Mutating a nanobody against a Fluviicola DUF3606 domain-containing protein

The target is a DUF3606 domain-containing protein from Fluviicola: MIHDQINKPRVDIHSKTNISYWSSELKCSEEELLYCISKVGSSVIAIESYLHMNKSLLQVWSTRNIAI

The starting nanobody, numbered sequentially along its chain: QVQLVESGGGSVQAGGSLRLSCVASGDIFHINLWGWFRQAPGKEREGVAALRILRGQTYYADSVKGRFTVSLDNAKNTVYLQMNSLKPEDTALYYCAAIILRFDDEPPGSMSFYWGQGTQVTVSA

Predicted starting complex, target first:
């Protein structure tokens, strides 16, 4: 039970190889990946969700201003 | 909480220019989108311009494309709206807005929307 949470993937910001791997897997640039990490931490799940919500931000902006 | 304070509004002749400023303070670390919207008396709010921080992607309403430019000075936590070739129909109360995204390990994240008190822009014929 102690290890139930240790399987969540994280990006190692001190490893060039790890940054390259995850930027490729998440289909973003290394700069974009590091930016995401600076905002939501190094959890891959959080970074992936951040990227997904970020893609929709301009549509959300348009919809919220119109609907209001 | 985030506080947004607009400035730079005023009166100008048609064809003129103004630059609006919006300074953010408070819990600003997670701002992911800066925006400007406007509202004229008796009209619905209209989104005018937005800047998505990730990749610097911009949006402009068709009515202002080519005339208005949104930009950001990160060092000052300040977003600008440069308004050129102003028309009387641009007359409105202009609001700065921000969207904050917060995430943990569990999707979806949370989204909060903030705006200021507005700054008046009046364009005379």
């Amino acid at each position: 039970m102690i290890h139930d949470q240790i399987n969540k993937p994280r990006v190692d910001i001190h490893s060039k190889t790890n940054i390259s791997y995850w930027s490729s897997e998440l289909k973003c640039s290394e700069e974009e990946l590091l930016y995401c990490i600076s905002k939501v931490g190094s959890s891959v799940i959080a970074i992936e969700s951040y990227l997904h919500m970020n893609k929709s931000l301009l549509q959300v902006w348009s919809t919220r201003n119109i609907a209001i | 909480q985030v506080q947004l304070v607009e400035s730079g509004g005023g009166s100008v002749q048609a064809g003129g220019s103004l630059r609006l400023s919006c300074v953010a303070s408070g819990d600003i670390f997670h701002i992911n989108l800066w925006g400007w919207f406007r509202q004229a008396p008796g009209k619905e709010r209209e989104g005018v311009a937005a800047l998505r921080i990730l990749r610097g992607q911009t949006y402009y309403a068709d009515s202002v494309k080519g005339r208005f430019t949104v930009s950001l000075d990160n060092a000052k936590n300040t977003v600008y709206l440069q308004m050129n070739s102003l028309k009387p129909e641009d007359t409105a109360l202009y609001y700065c807005a921000a969207i904050i995204l917060r995430f943990d390990d569990e999707p979806p994240g949370s989204m909060s929307f903030y705006w200021g008190q507005g700054t008046q822009v009046t364009v005379s014929a």

All structures and binding effects described here are computed, not measured.

1. If L54Y and G109A are introduced, the starting design is predicted to remain the better binder. Binder L54, in CDR2, lies against target E32, Y35 and N54, while G109 in CDR3 only grazes target M53. The mutant cannot be placed reliably. Tyrosine may be too bulky here, but neither mutation is tested alone.

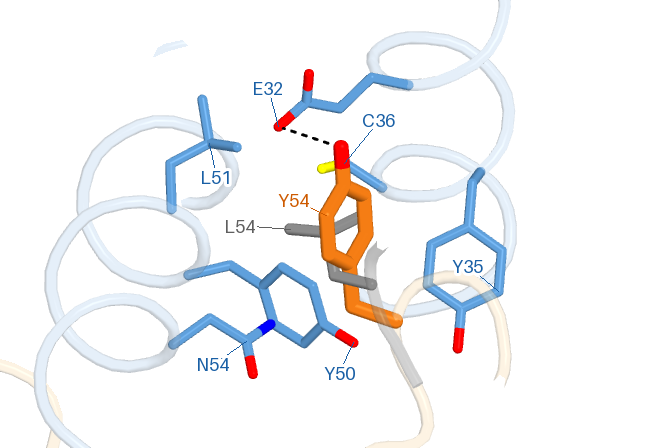
L54Y, with the old side chain gray, the new one orange, and target residues including E32, Y35 and N54 blue. Throughout, dashed lines are the polar contacts of just the one model drawn; the text counts only contacts that most of the models share.

2. Should R55F, L101I and F103V be adopted, the target is expected to be held more tightly. In CDR2, F55 trades a salt bridge to target E32 for packing against target E32 and K55. In CDR3, I101 keeps target Y50, M53 and N54, and the smaller V103 keeps target V40 and Y50. Binder P108 gains contact with target A46 and S49, so the loop may seat better, although the credit cannot be divided. This mutant becomes the incumbent, on which further mutations are made.

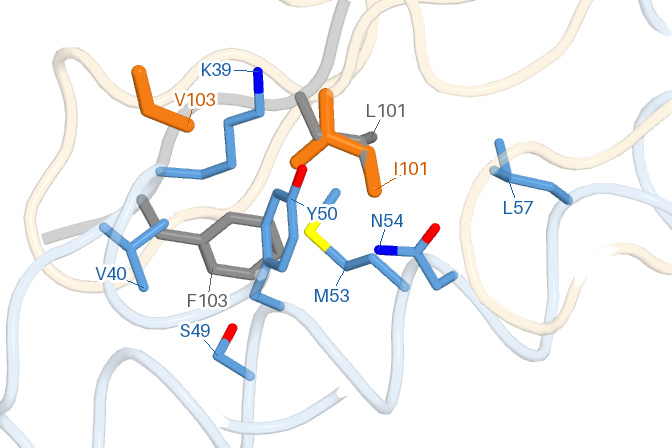
L101I and F103V beside target V40, Y50, M53 and N54.

3. Predicted binding for the N32K, R52S and I99P mutant is far weaker than for the incumbent. Binder N32 and R52 hydrogen-bond to target Y50 and the target N54 backbone, respectively, and binder I99 touches target L57. No dependable complex emerges. Lysine might repel nearby target K39, or proline might distort CDR3.

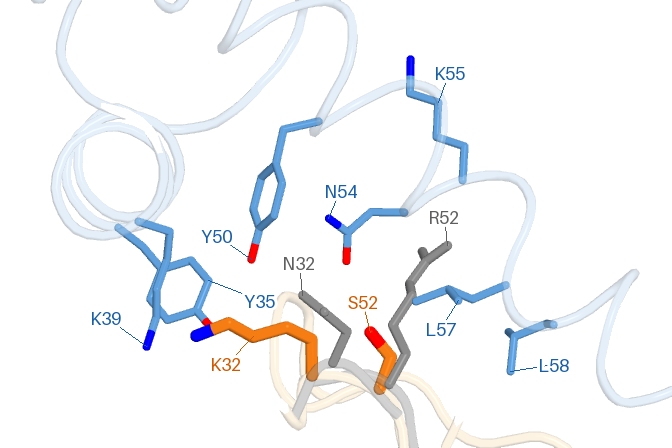
R52S and N32K, laid onto the incumbent's pose, near target K39, Y50, N54 and L57.

4. Applied to the incumbent, I101L with S110A strongly disfavors modelled binding. Binder I101 rests on target Y50, M53 and N54, whereas S110 hardly reaches target M53. The mutant's placement is uncertain. Leucine was accommodated at 101 in the starting design, so any penalty from it presumably depends on its neighbors.

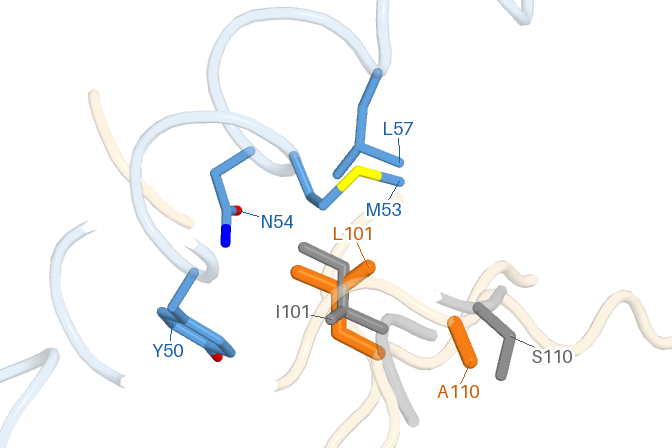
I101L and S110A beside target Y50, M53, N54 and L57.

5. If L33F and L54I go ahead, the incumbent is predicted to stay the better binder. Binder L33, in CDR1, meets a hydrophobic patch of target L57, L58 and W61, and binder L54 meets target E32, Y35 and N54. A larger ring or an earlier branch point could spoil either fit, but no trustworthy pose is available to decide.

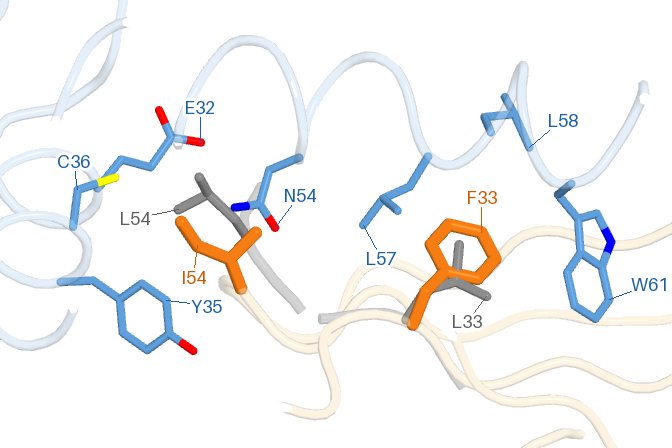
L54I and L33F with target E32, Y35, L57, L58 and W61.

6. Should N32D be adopted, a tighter hold on the target is predicted. This CDR1 residue keeps its hydrogen bond to target Y50, now also packs against it, and adds a salt bridge to target K39. Aspartate and asparagine are almost identical in shape, so the charge probably explains the gain. The mutant becomes the incumbent.

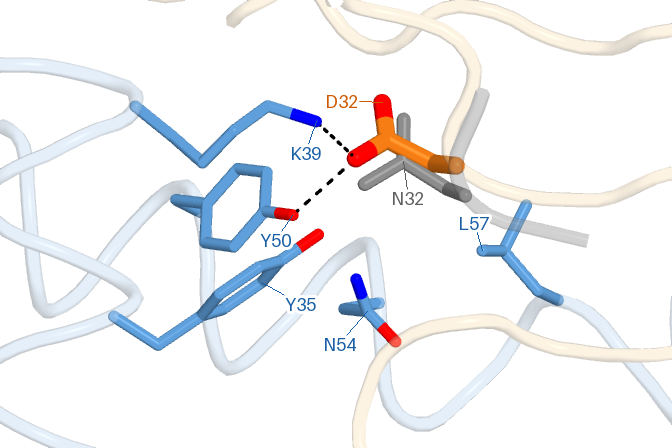
N32D beside target Y35, K39 and Y50.

7. Computed binding for the D105Y and P108N mutant seems about level with the incumbent's. In CDR3, D105 hydrogen-bonds to target S43 and P108 brushes target S49, while neither replacement makes a lasting contact. Those interactions appear dispensable here. The incumbent stays.

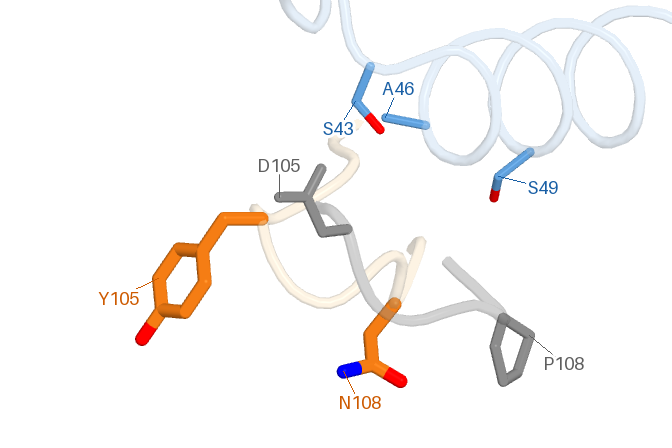
D105Y and P108N near target S43, A46 and S49.

8. Applied together, L33V, I53M and D105L are predicted to disfavor binding greatly. Binder V33 still reaches target L57 and W61, but methionine at 53 in CDR2 nearly loses isoleucine's contact with target Y35, and position 105 loses its bond to target S43. The previous mutant tolerated losing that bond, so poorer hydrophobic packing is the likelier cause.

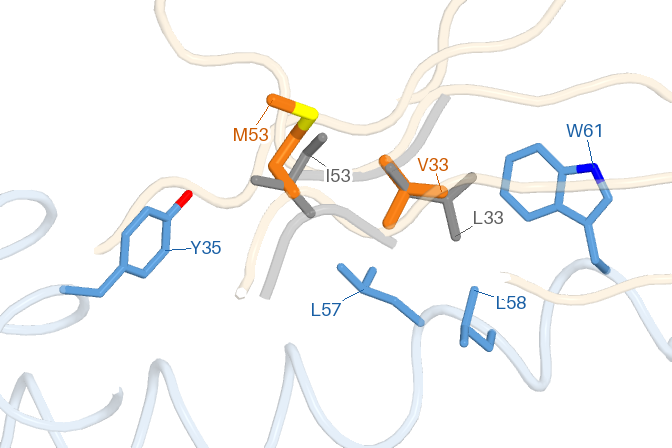
L33V and I53M with target Y35, L57, L58 and W61.

9. If D32Q and I101V are made, the incumbent is expected to be much the better binder. Glutamine removes the charge that pairs with target K39, and valine shortens a side chain lying against target Y50, M53, N54 and L57. Either loss could matter, as no reliable arrangement is found for the mutant.

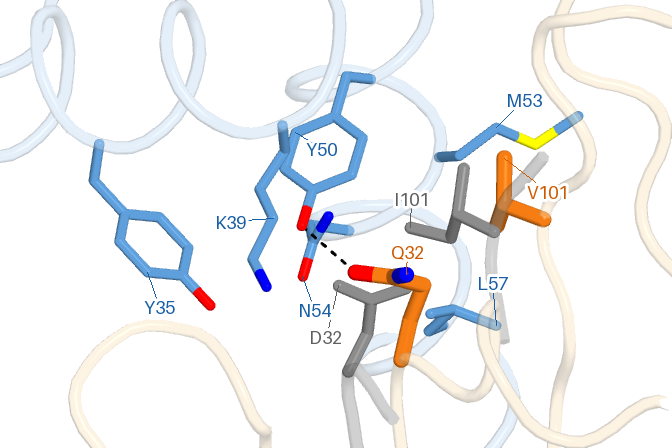
D32Q and I101V beside target K39, Y50, M53 and N54.

10. Should S110E be adopted, the target is predicted to be held about equally tightly. Serine and glutamate alike only skim target M53, suggesting that this CDR3 position is peripheral. The mutation is not kept.

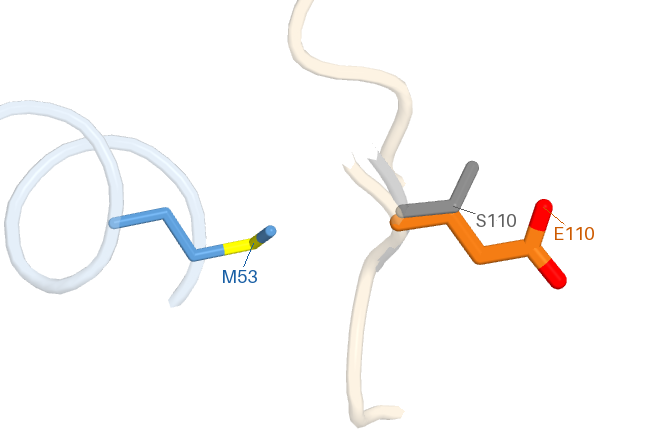
S110E near target M53.

11. Modelled binding for the L54Q and F113I mutant is weaker than for the incumbent. Binder Q54 retains target Y35 but loses target E32 and N54. In CDR3, I113 settles against target I66 and I68, where phenylalanine lightly touched target W61 and I66. The lost leucine packing may outweigh that gain, though the two mutations are not separated.

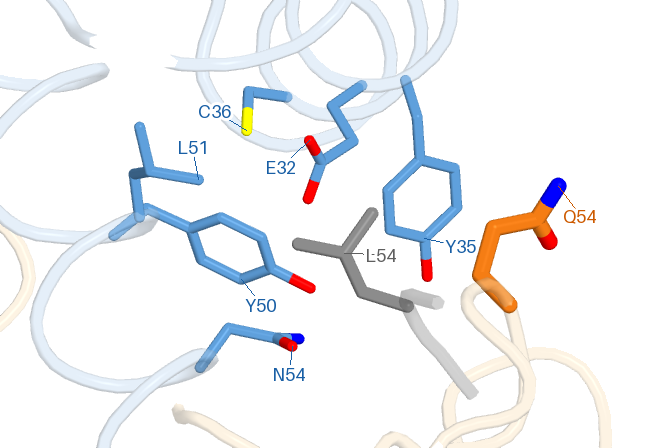
L54Q beside target E32, Y35 and N54.

12. Applied to the incumbent, L33I is roughly neutral for predicted binding. Isoleucine keeps target L57 and W61 and adds target L58, while binder W36 gains a backbone hydrogen bond to target W61. The added contacts bring no evident benefit, and leucine stays.

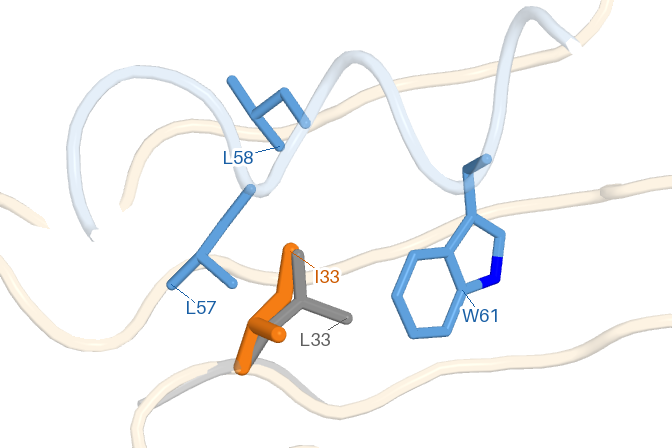
L33I against target L57, L58 and W61.

13. If G35F and D105I go ahead, the incumbent is predicted to bind far better than the mutant. In CDR1, glycine scarcely touches target W61. The new ring presses on target W61 and I66, but binder L33 and F37 both lose that tryptophan, which suggests crowding. Binder I105 also gives up the bond to target S43 and may share the blame.

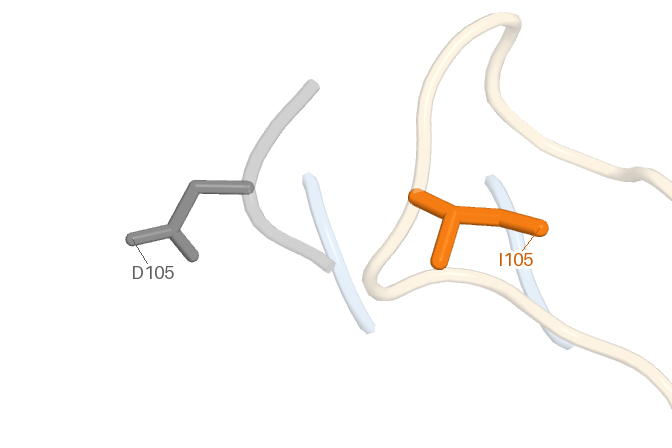
D105I, with the old binder laid onto the new pose and no target residue near enough to draw.

14. Should L33I and F55Y be adopted, the target is expected to be held more weakly. Binder I33 behaves as it did alone, when it was neutral, which points to F55Y. Tyrosine keeps target E32, adds target E31 and hydrogen-bonds to target S29. However, binder R52, V103 and D105 lose contacts, perhaps because the binder shifts to suit the hydroxyl.

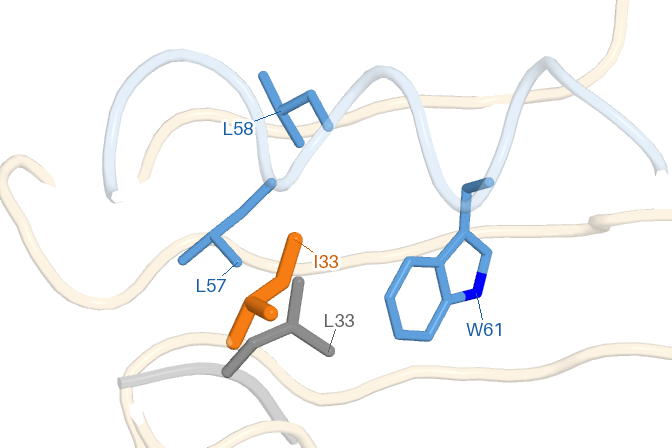
L33I beside target L57, L58 and W61.

15. Computed binding for the D32V, G35Y and T58L mutant falls far below the incumbent's. Valine cannot reproduce the polar bonds to target K39 and Y50, and tyrosine adds bulk beside target W61. Binder T58, in CDR2, has only marginal contact with target L58. The first two mutations are the likelier culprits, but the mutant has no credible pose to support this.

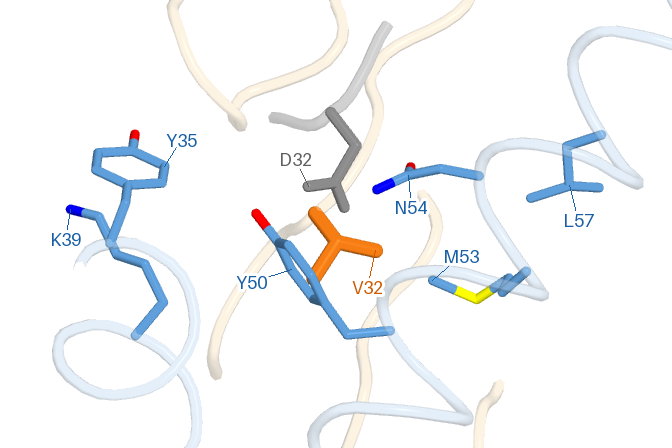
D32V near target Y35, K39 and Y50.

16. Applied to the incumbent, R52I with P107E favors predicted binding. In CDR2, I52 gives up arginine's hydrogen bond to the target N54 backbone but keeps target L57 and L58, and binder E107 loses proline's contact with target I45. Binder L54 gains target C36, and binder F55 gains target N54 and K55. A compact hydrophobic residue at 52 may let CDR2 settle closer, though its effect is not isolated. Both mutations are carried forward.

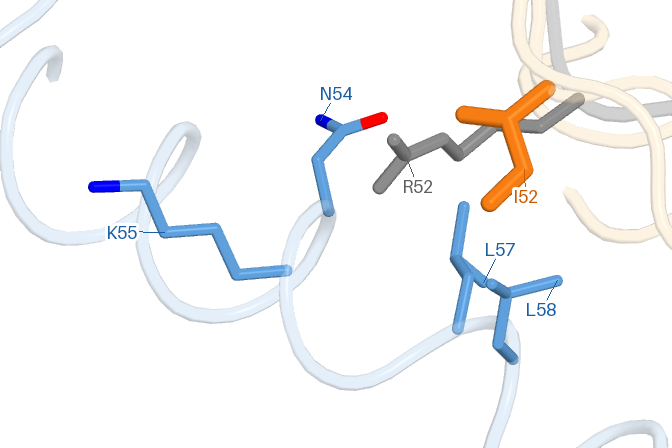
R52I beside target N54, K55, L57 and L58.

17. If D32E and G56R go ahead, the incumbent is predicted to be outperformed. The longer acid at binder position 32 loses the salt bridge to target K39 but hydrogen-bonds to both target Y35 and Y50, while binder F29 and H30 gain hydrogen bonds to that lysine. In CDR2, R56 forms a salt bridge with target E31, where glycine had no stable contact. Either mutation may supply the gain, and both are kept.

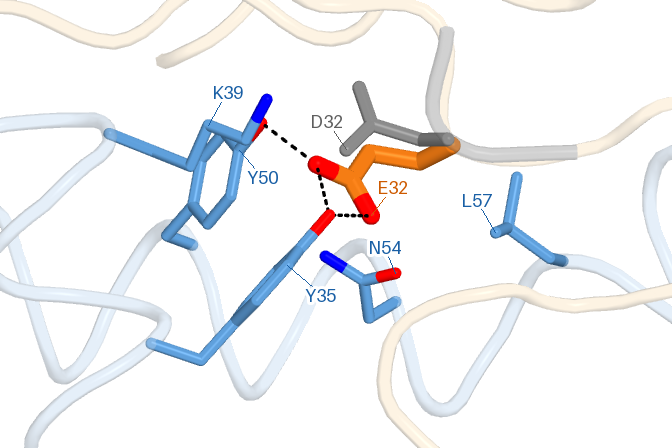
D32E among target Y35, K39, Y50 and N54.

The best design overall carries N32E, R52I, R55F, G56R, L101I, F103V and P107E, and is predicted to bind far better than the starting nanobody: QVQLVESGGGSVQAGGSLRLSCVASGDIFHIELWGWFRQAPGKEREGVAALIILFRQTYYADSVKGRFTVSLDNAKNTVYLQMNSLKPEDTALYYCAAIIIRVDDEEPGSMSFYWGQGTQVTVSA

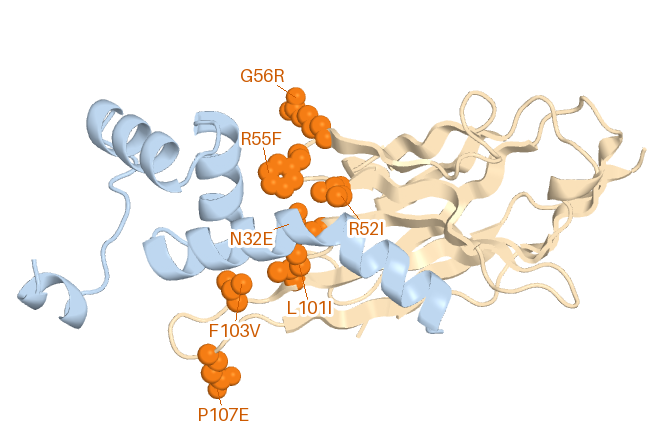
The final complex, with the target pale blue, the binder pale orange, and side chains that differ from the start as orange spheres.

The predictions favor a binder that covers the target's helices with closely fitted hydrophobic side chains. Binder L33, I52, Y59 and I99, with framework F37, cover the patch of target L57, L58 and W61, and isoleucine serves about as well as leucine at 33. Binder I101 and V103 lie against target Y50, binder I53 and L54 against target Y35, and binder F55 against target E32, N54 and K55.

Among polar groups, the clearest preference is for an acid at binder position 32, near target K39 and Y50. Arginine at 56, facing target E31, is supported only in combination. Binder positions 105, 108 and 110 tolerate some substitutions.

The predictions discourage aromatic bulk at binder position 35, tyrosine at 55, loss of the acid at 32, and tyrosine, isoleucine or glutamine in place of L54. Each of these cautions comes from mutants with several changes, so it is less certain than the benefit of the isolated N32D.